# Substitutions in a minibinder against a nucleoside diphosphate kinase regulator

The target was a nucleoside diphosphate kinase regulator from Betaproteobacteria.

Target sequence: MNQNIHSRQGFPGETTDHEPPVVSSADLLRLRQWPLSDELADEIDRAIVVPQELVPDDVVTMHTRCTYIDEVTGTQREIELVYPDEADPARGRISVLTPVGSALLGLRVGQEIAWNFPDGSVRCLKIASVNRSPR

Starting binder sequence: PNYDEMTINELLDIIYLNPYGYINKYLKELRRYRRKAKTEKGKREYREFLVKFLKDFDKEFPNYFGR

In silico complex, binder last:
Amino acid sequence: MNQNIHSRQGFPGETTDHEPPVVSSADLLRLRQWPLSDELADEIDRAIVVPQELVPDDVVTMHTRCTYIDEVTGTQREIELVYPDEADPARGRISVLTPVGSALLGLRVGQEIAWNFPDGSVRCLKIASVNRSPR
Amino acid sequence: PNYDEMTINELLDIIYLNPYGYINKYLKELRRYRRKAKTEKGKREYREFLVKFLKDFDKEFPNYFGR
Repeated sequence: MNQNIHSRQGFPGETTDHEPPVVSSADLLRLRQWPLSDELADEIDRAIVVPQELVPDDVVTMHTRCTYIDEVTGTQREIELVYPDEADPARGRISVLTPVGSALLGLRVGQEIAWNFPDGSVRCLKIASVNRSPR
Repeated sequence: PNYDEMTINELLDIIYLNPYGYINKYLKELRRYRRKAKTEKGKREYREFLVKFLKDFDKEFPNYFGR
């Protein structure tokens, strides 16, 4: 079945027509230690869970640096997605439990997501690049 | 950070990096100020609210942004 159903503003747990996020099993266990937002919990319920070494190189996962574009404003920002206790916004380390961080988890390069932001706006965010260091 | 010198867009970019749990306490105010920010007075008041939001957050959570 083709799942390219378009996303509409204001639907909880629905985003731009995108494939399920990819999350490692280790990251999933650690994420569960935090109180997830309803939107992030819904995304994680859809997630394809794989061993860390099988997460594709072009996927934004925990501790991955990526560049995203706000398609509405054209603004571009490089961040590293981290757990809340590791947050350091001055160095681009952004918690997954923030509006931006929650929107980006598990997306691939070129993928878009429409995300409801707190001021009532909807932002369409696109992953421009992922730079994940081998470890 | 010098919030007093930032534009509304710059302040919002920082606010969207804050935890959901904190932002959610101010959703009605965020939306009300955005709706009223059609005049120069409304924009000035919106900006002042965003500055206060971030200053209050930093006082309550001084370690969050790595200070």

All structures and outcomes described here were computed, and none was measured experimentally.

## Y16->L

Binder Y16, in helix 1, packed against target F117, P118 and R123, hydrogen-bonded to D119, and shared a backbone hydrogen bond with V100. Per the model, Y16->L probably lowered affinity by a large margin. The variant could not be placed reliably on the target. Branched leucine may have fitted poorly where the flat ring had lain.

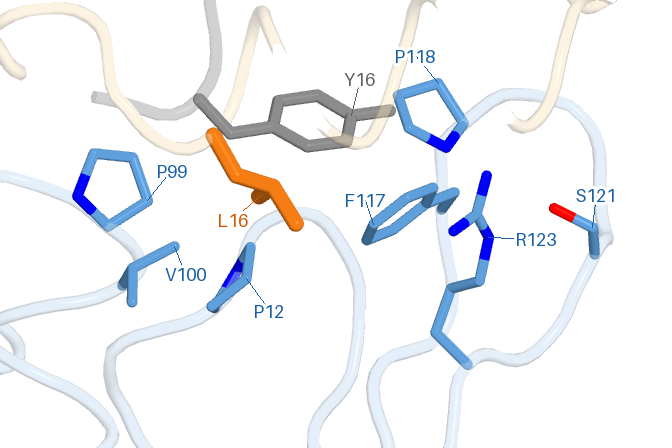
Y16->L near target V100, F117 and R123, with the old side chain gray, the new one orange and target residues blue. These views use one predicted model apiece and draw its polar contacts as dashes; the text goes by what most predictions agree on, which may be fewer bonds.

## R31->Y

In helix 2, binder R31 hydrogen-bonded to the backbone of target P118 and lay against D119. The R31->Y variant was compared with the starting design, and its predicted binding was judged worse. No dependable pose emerged. A flexible, positive side chain probably suited this acidic loop better than a ring.

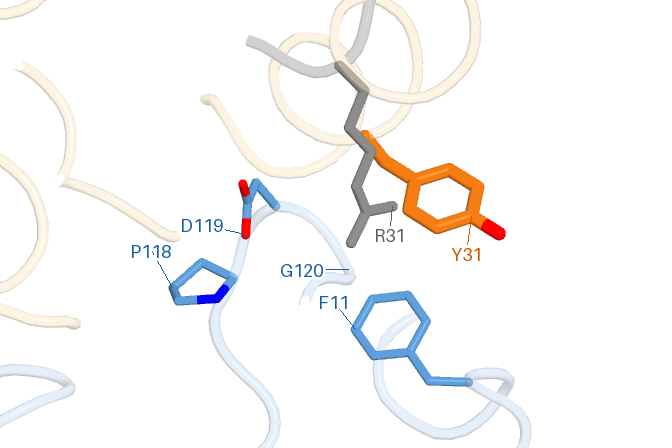
R31->Y near target P118, D119 and G120.

## P19->D

Binder loop residue P19 only grazed target L97 and T98. The computed annotation for P19->D was affinity-reducing, and the binding geometry was uncertain. Proline may have helped shape the turn between the helices, or a charge may have been unwelcome near target L97.

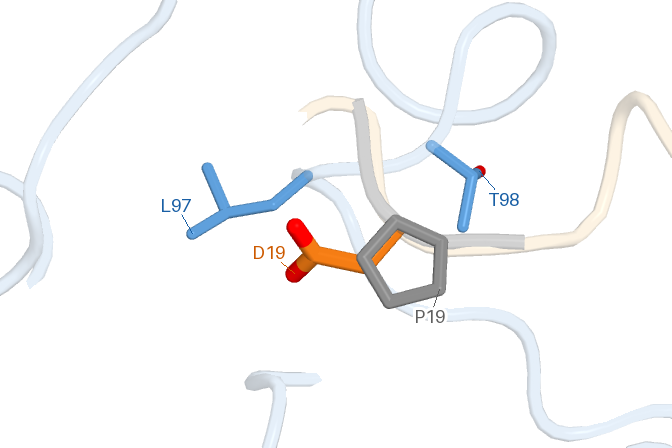
P19->D beside target L97 and T98.

## P19->T/L27->M

This variant changed binder P19, which brushed target L97 and T98, and L27 in helix 2, which rested on target P118. The binder with P19->T/L27->M was predicted to underperform the starting design by far. It had no convincing pose, and the loss could not be assigned to either substitution.

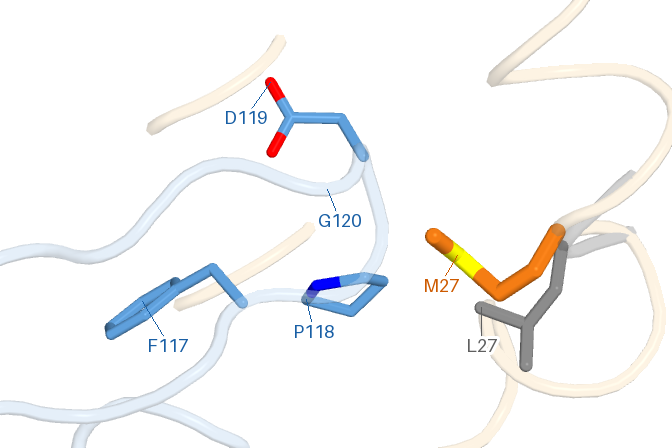
L27->M near target P118 and D119, with the variant laid onto the earlier design's pose.

## L27->E

Here glutamate replaced the binder leucine that rested on target P118. With L27->E, the complex was expected to form more readily, and this became the best design so far. E27 only skimmed P118, so the contacts did not explain the gain. A polar residue may simply have suited the edge of the interface.

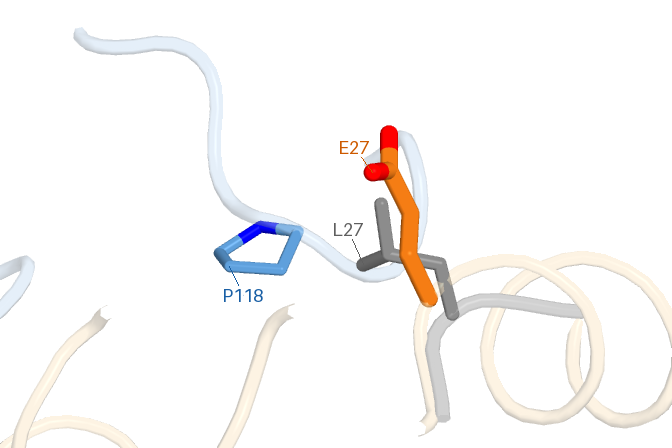
L27->E beside target P118.

## Y16->A/F65->R

In the best design so far, binder Y16 touched target P99, F117 and P118 and hydrogen-bonded to D119 and the V100 backbone. Binder F65, in a loop, lay against target P89. Following Y16->A/F65->R, the binder was predicted to bind more strongly, and both substitutions were carried forward with L27->E.

A16 kept the backbone bond to V100 and the contact with F117, while R65 just reached target A90. Binder R34 lost a hydrogen bond to the backbone of target G120. A small residue may have let helix 1 settle more comfortably, but neither substitution was tested alone.

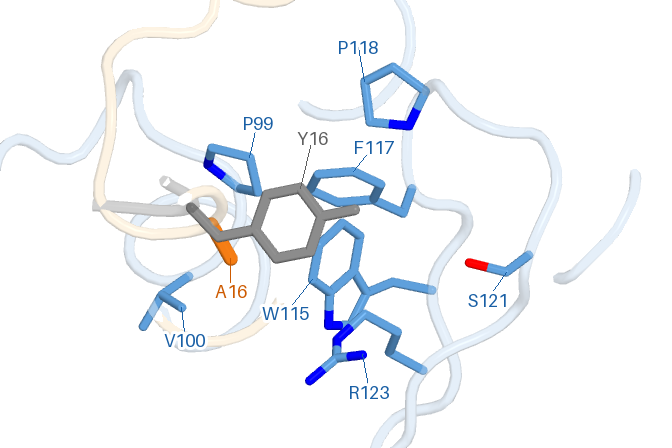
Y16->A near target P99, V100 and F117.

## D13->E/A16->F

Binder D13, in helix 1, formed a salt bridge with target R77, touched T75 and sat near the like-charged D70. Binder A16 contacted target V100 and F117. According to the model, D13->E/A16->F probably reduced affinity sharply.

E13 formed salt bridges with target R77 and R123. F16 lay against target F117, P118 and D119 but lacked the backbone bond to V100, and binder Y46 lost its hydrogen bond to D119. The ring may have displaced the helix, although the effects of the two substitutions could not be separated.

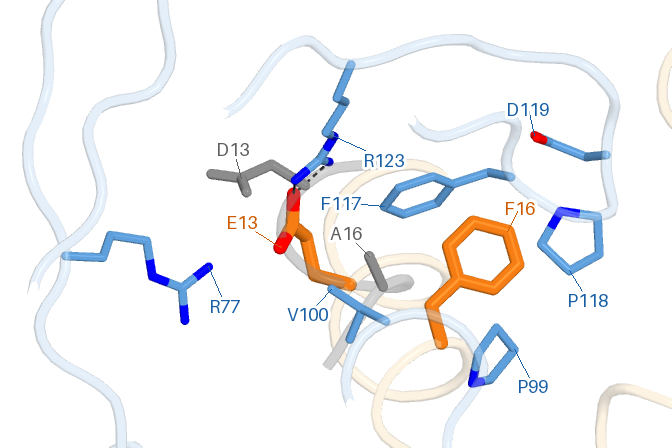
D13->E/A16->F near target R77, V100, F117 and R123.

## Y20->P

Binder Y20, in helix 2, shared a backbone hydrogen bond with target L97 and packed against L97, T98, P99 and P118. Set against the best design so far, the Y20->P variant was judged far worse in predicted binding, with no reliable pose. Proline has neither a backbone NH nor an aromatic ring, so both hydrogen bonding and packing may have suffered.

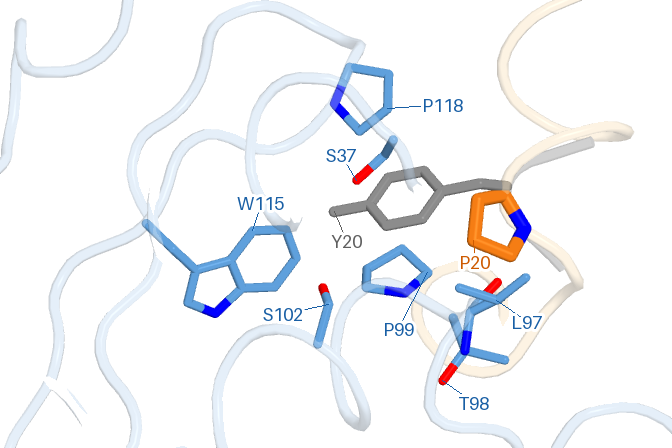
Y20->P near target L97, P99 and P118, with the variant laid onto the earlier design's pose.

## L12->E/Y20->S

Binder L12, in helix 1, leaned on target F117, while binder Y20 covered target L97 to P99 and P118. The prediction marked L12->E/Y20->S as strongly affinity-reducing. The new contacts could not be established. Both substitutions removed nonpolar surface, and either could have caused the loss.

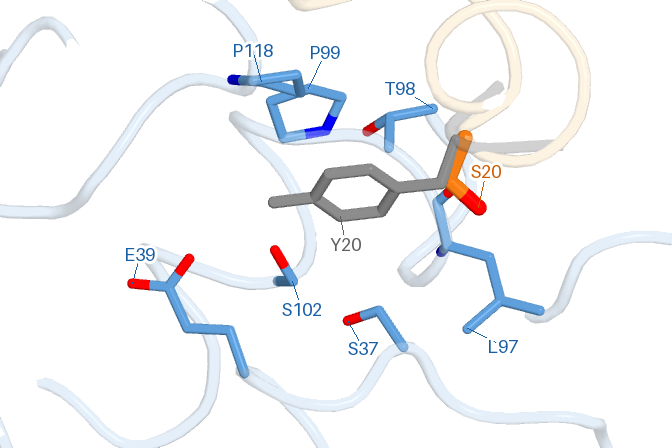
Y20->S near target L97, T98 and P99, with the variant superimposed on the earlier design's pose.

## L12->D

This substitution changed only binder L12, the neighbor of target F117. The binder with L12->D was predicted to fall far short of the best design so far, and its placement was uncertain. A short, charged side chain was probably a poor partner for the phenyl ring.

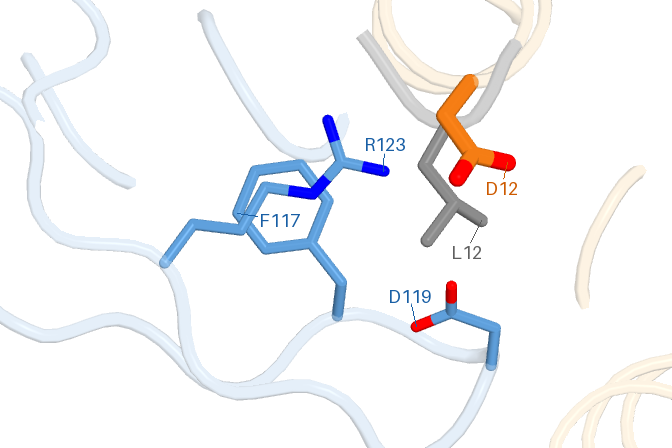
L12->D near target F117, D119 and R123.

## I14->Y

Binder I14, in helix 1, made only glancing contact with target R77. With I14->Y, the complex was expected to form about as readily as before, and the substitution was not kept. Y14 likewise only brushed R77, which suggested that this position contributed little to the interface.

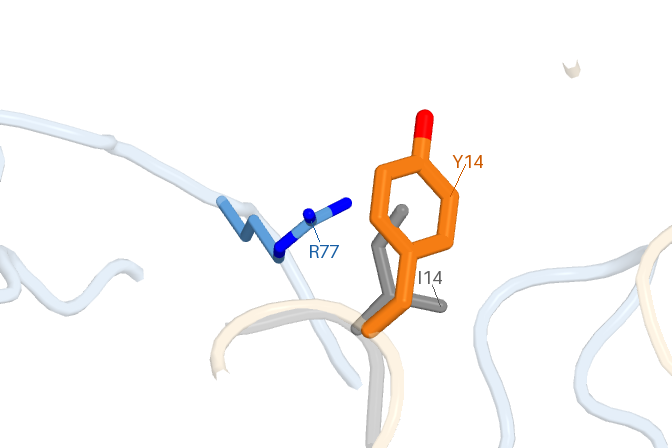
I14->Y beside target R77.

## D13->N

Asparagine removed the charge from binder D13, which paired with target R77 close to T75 and D70. After D13->N, the binder was predicted to bind much more weakly. No trustworthy pose was found. The salt bridge probably mattered more than any repulsion from D70.

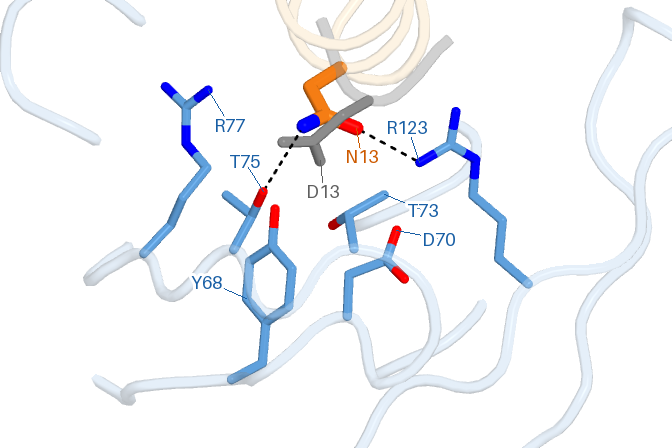
D13->N near target D70, T75, R77 and R123.

## I15->R

Binder I15 was another helix 1 residue resting on target F117. The model indicated that I15->R probably lowered affinity greatly, and it gave no clear binding geometry. A long, charged side chain may have disrupted the nonpolar packing around that ring.

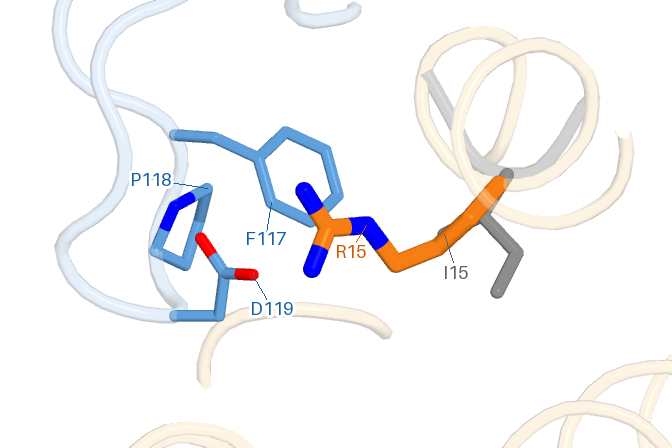
I15->R near target F117 and P118, with the variant laid onto the earlier design's pose.

## A16->L

Binder A16 touched target F117 and held the backbone bond to V100. The A16->L variant was assessed against the best design so far, and its computed binding was far worse. L16 kept both contacts and added one with target P99, so lost contacts did not explain the result. Leucine's branched shape may have strained the fit, in line with Y16->L.

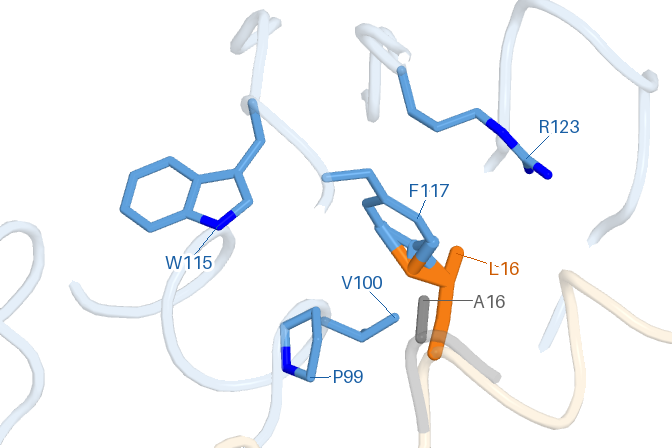
A16->L near target P99, V100 and F117.

## A16->G

Glycine removed the methyl group that binder A16 placed against target F117. The computed annotation for A16->G was affinity-reducing. G16 retained the backbone bond to target V100 but no longer packed against F117. That loss, together with glycine's weak preference for helices, was the likely cause.

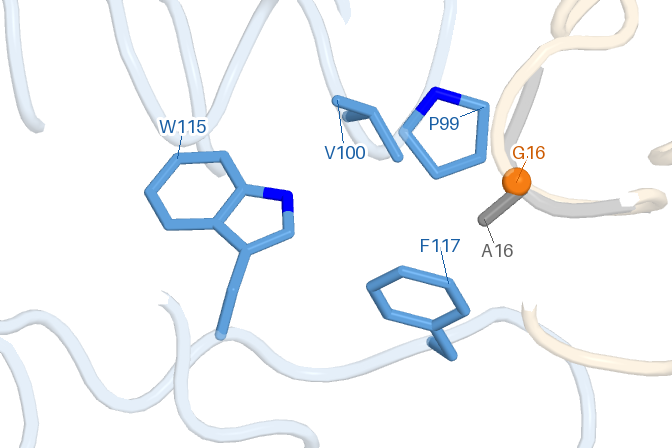
A16->G near target V100, W115 and F117.

## L30->S

Binder L30, in helix 2, lay against target D119. The binder with L30->S was predicted to trail the best design so far by a wide margin and could not be positioned with confidence. Serine was probably too small and polar to support the target loop or the binder's own packing.

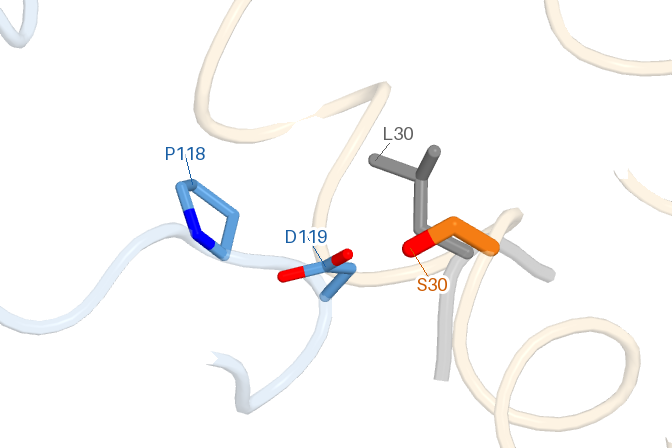
L30->S near target P118 and D119, with the variant superimposed on the earlier design's pose.

## R34->S

Further along helix 2, binder R34 contacted target D119 and S121. With R34->S, the complex was expected to form about as readily, and arginine was retained. S34 touched D119 and hydrogen-bonded to it, which may have offset the loss of the longer side chain.

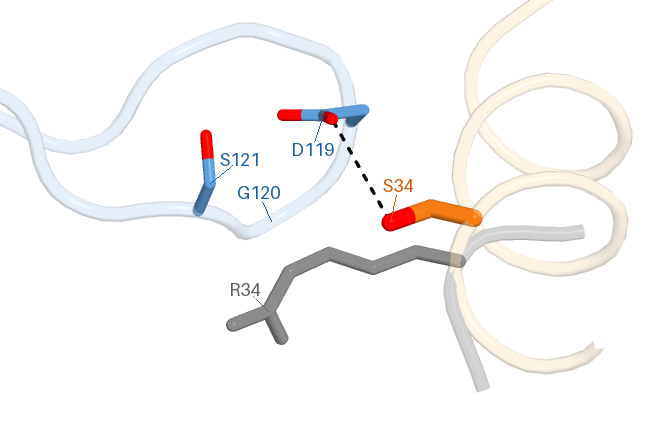
R34->S near target D119, G120 and S121.

## N18->V

Binder N18, in the loop after helix 1, lightly touched target T98 and P99. Following N18->V, the binder was predicted to bind more strongly, and the variant became the best design so far. V18 grazed target L97, T98 and P99, and binder R34 regained its hydrogen bond to the backbone of target G120. Valine may have suited this fairly nonpolar patch or adjusted the loop, since its own contacts were slight.

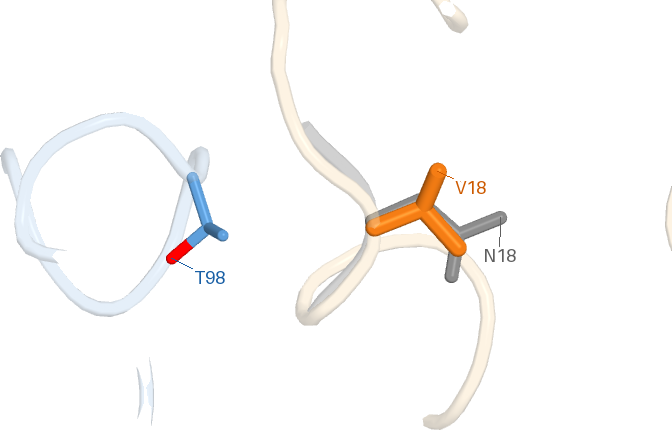
N18->V beside target T98.

## L30->V/Y64->Q

Binder L30 rested on target D119, and binder loop residue Y64 packed against target A87 and P89. Per the model, L30->V/Y64->Q probably lowered affinity, and neither substitution was kept. V30 still touched D119, whereas Q64 found no consistent partner on the target. Lost aromatic packing was a plausible cause, though the smaller residue at position 30 may also have contributed.

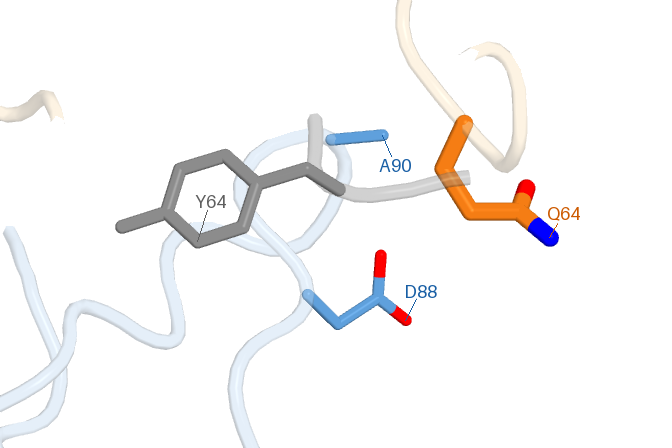
Y64->Q near target D88 and A90, with the old binder laid onto the new pose.

## Y16->A/N18->V/L27->E/F65->R

The best design overall carried these four substitutions. Its predicted binding was far better than that of the starting design, and its interface was modelled with confidence.

Final binder sequence: PNYDEMTINELLDIIALVPYGYINKYEKELRRYRRKAKTEKGKREYREFLVKFLKDFDKEFPNYRGR

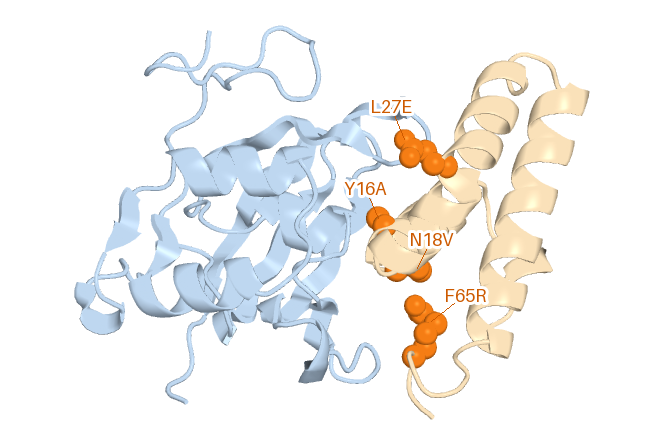
The whole final complex, with the target pale blue, the binder pale orange and the side chains that differ from the start as orange spheres.

## What the predictions favored

The modelled interface centered on target L97 to V100 and F117 to S121, with backbone hydrogen bonds from binder A16 to target V100 and from binder Y20 to target L97. At position 16, the predictions favored alanine over both leucine and glycine. They also favored keeping the aromatic Y20, nonpolar residues at binder positions 12 and 15, and an acid at position 13 within reach of target R77 or R123, the latter being its partner in the final design. Binder L17 and I23 added nonpolar packing but were never varied.

Binder L30, R31, R34 and Y46 surrounded target D119. Here the predictions preferred leucine at position 30 and arginine at 31, while position 34 tolerated serine. At the binder's margins, they favored valine at 18 and glutamate at 27 and, less certainly, keeping Y64 against target A87 and P89. They argued against placing charges beside target F117, neutralizing binder D13, replacing binder P19 with aspartate, putting proline at position 20 and shrinking binder L30 to serine.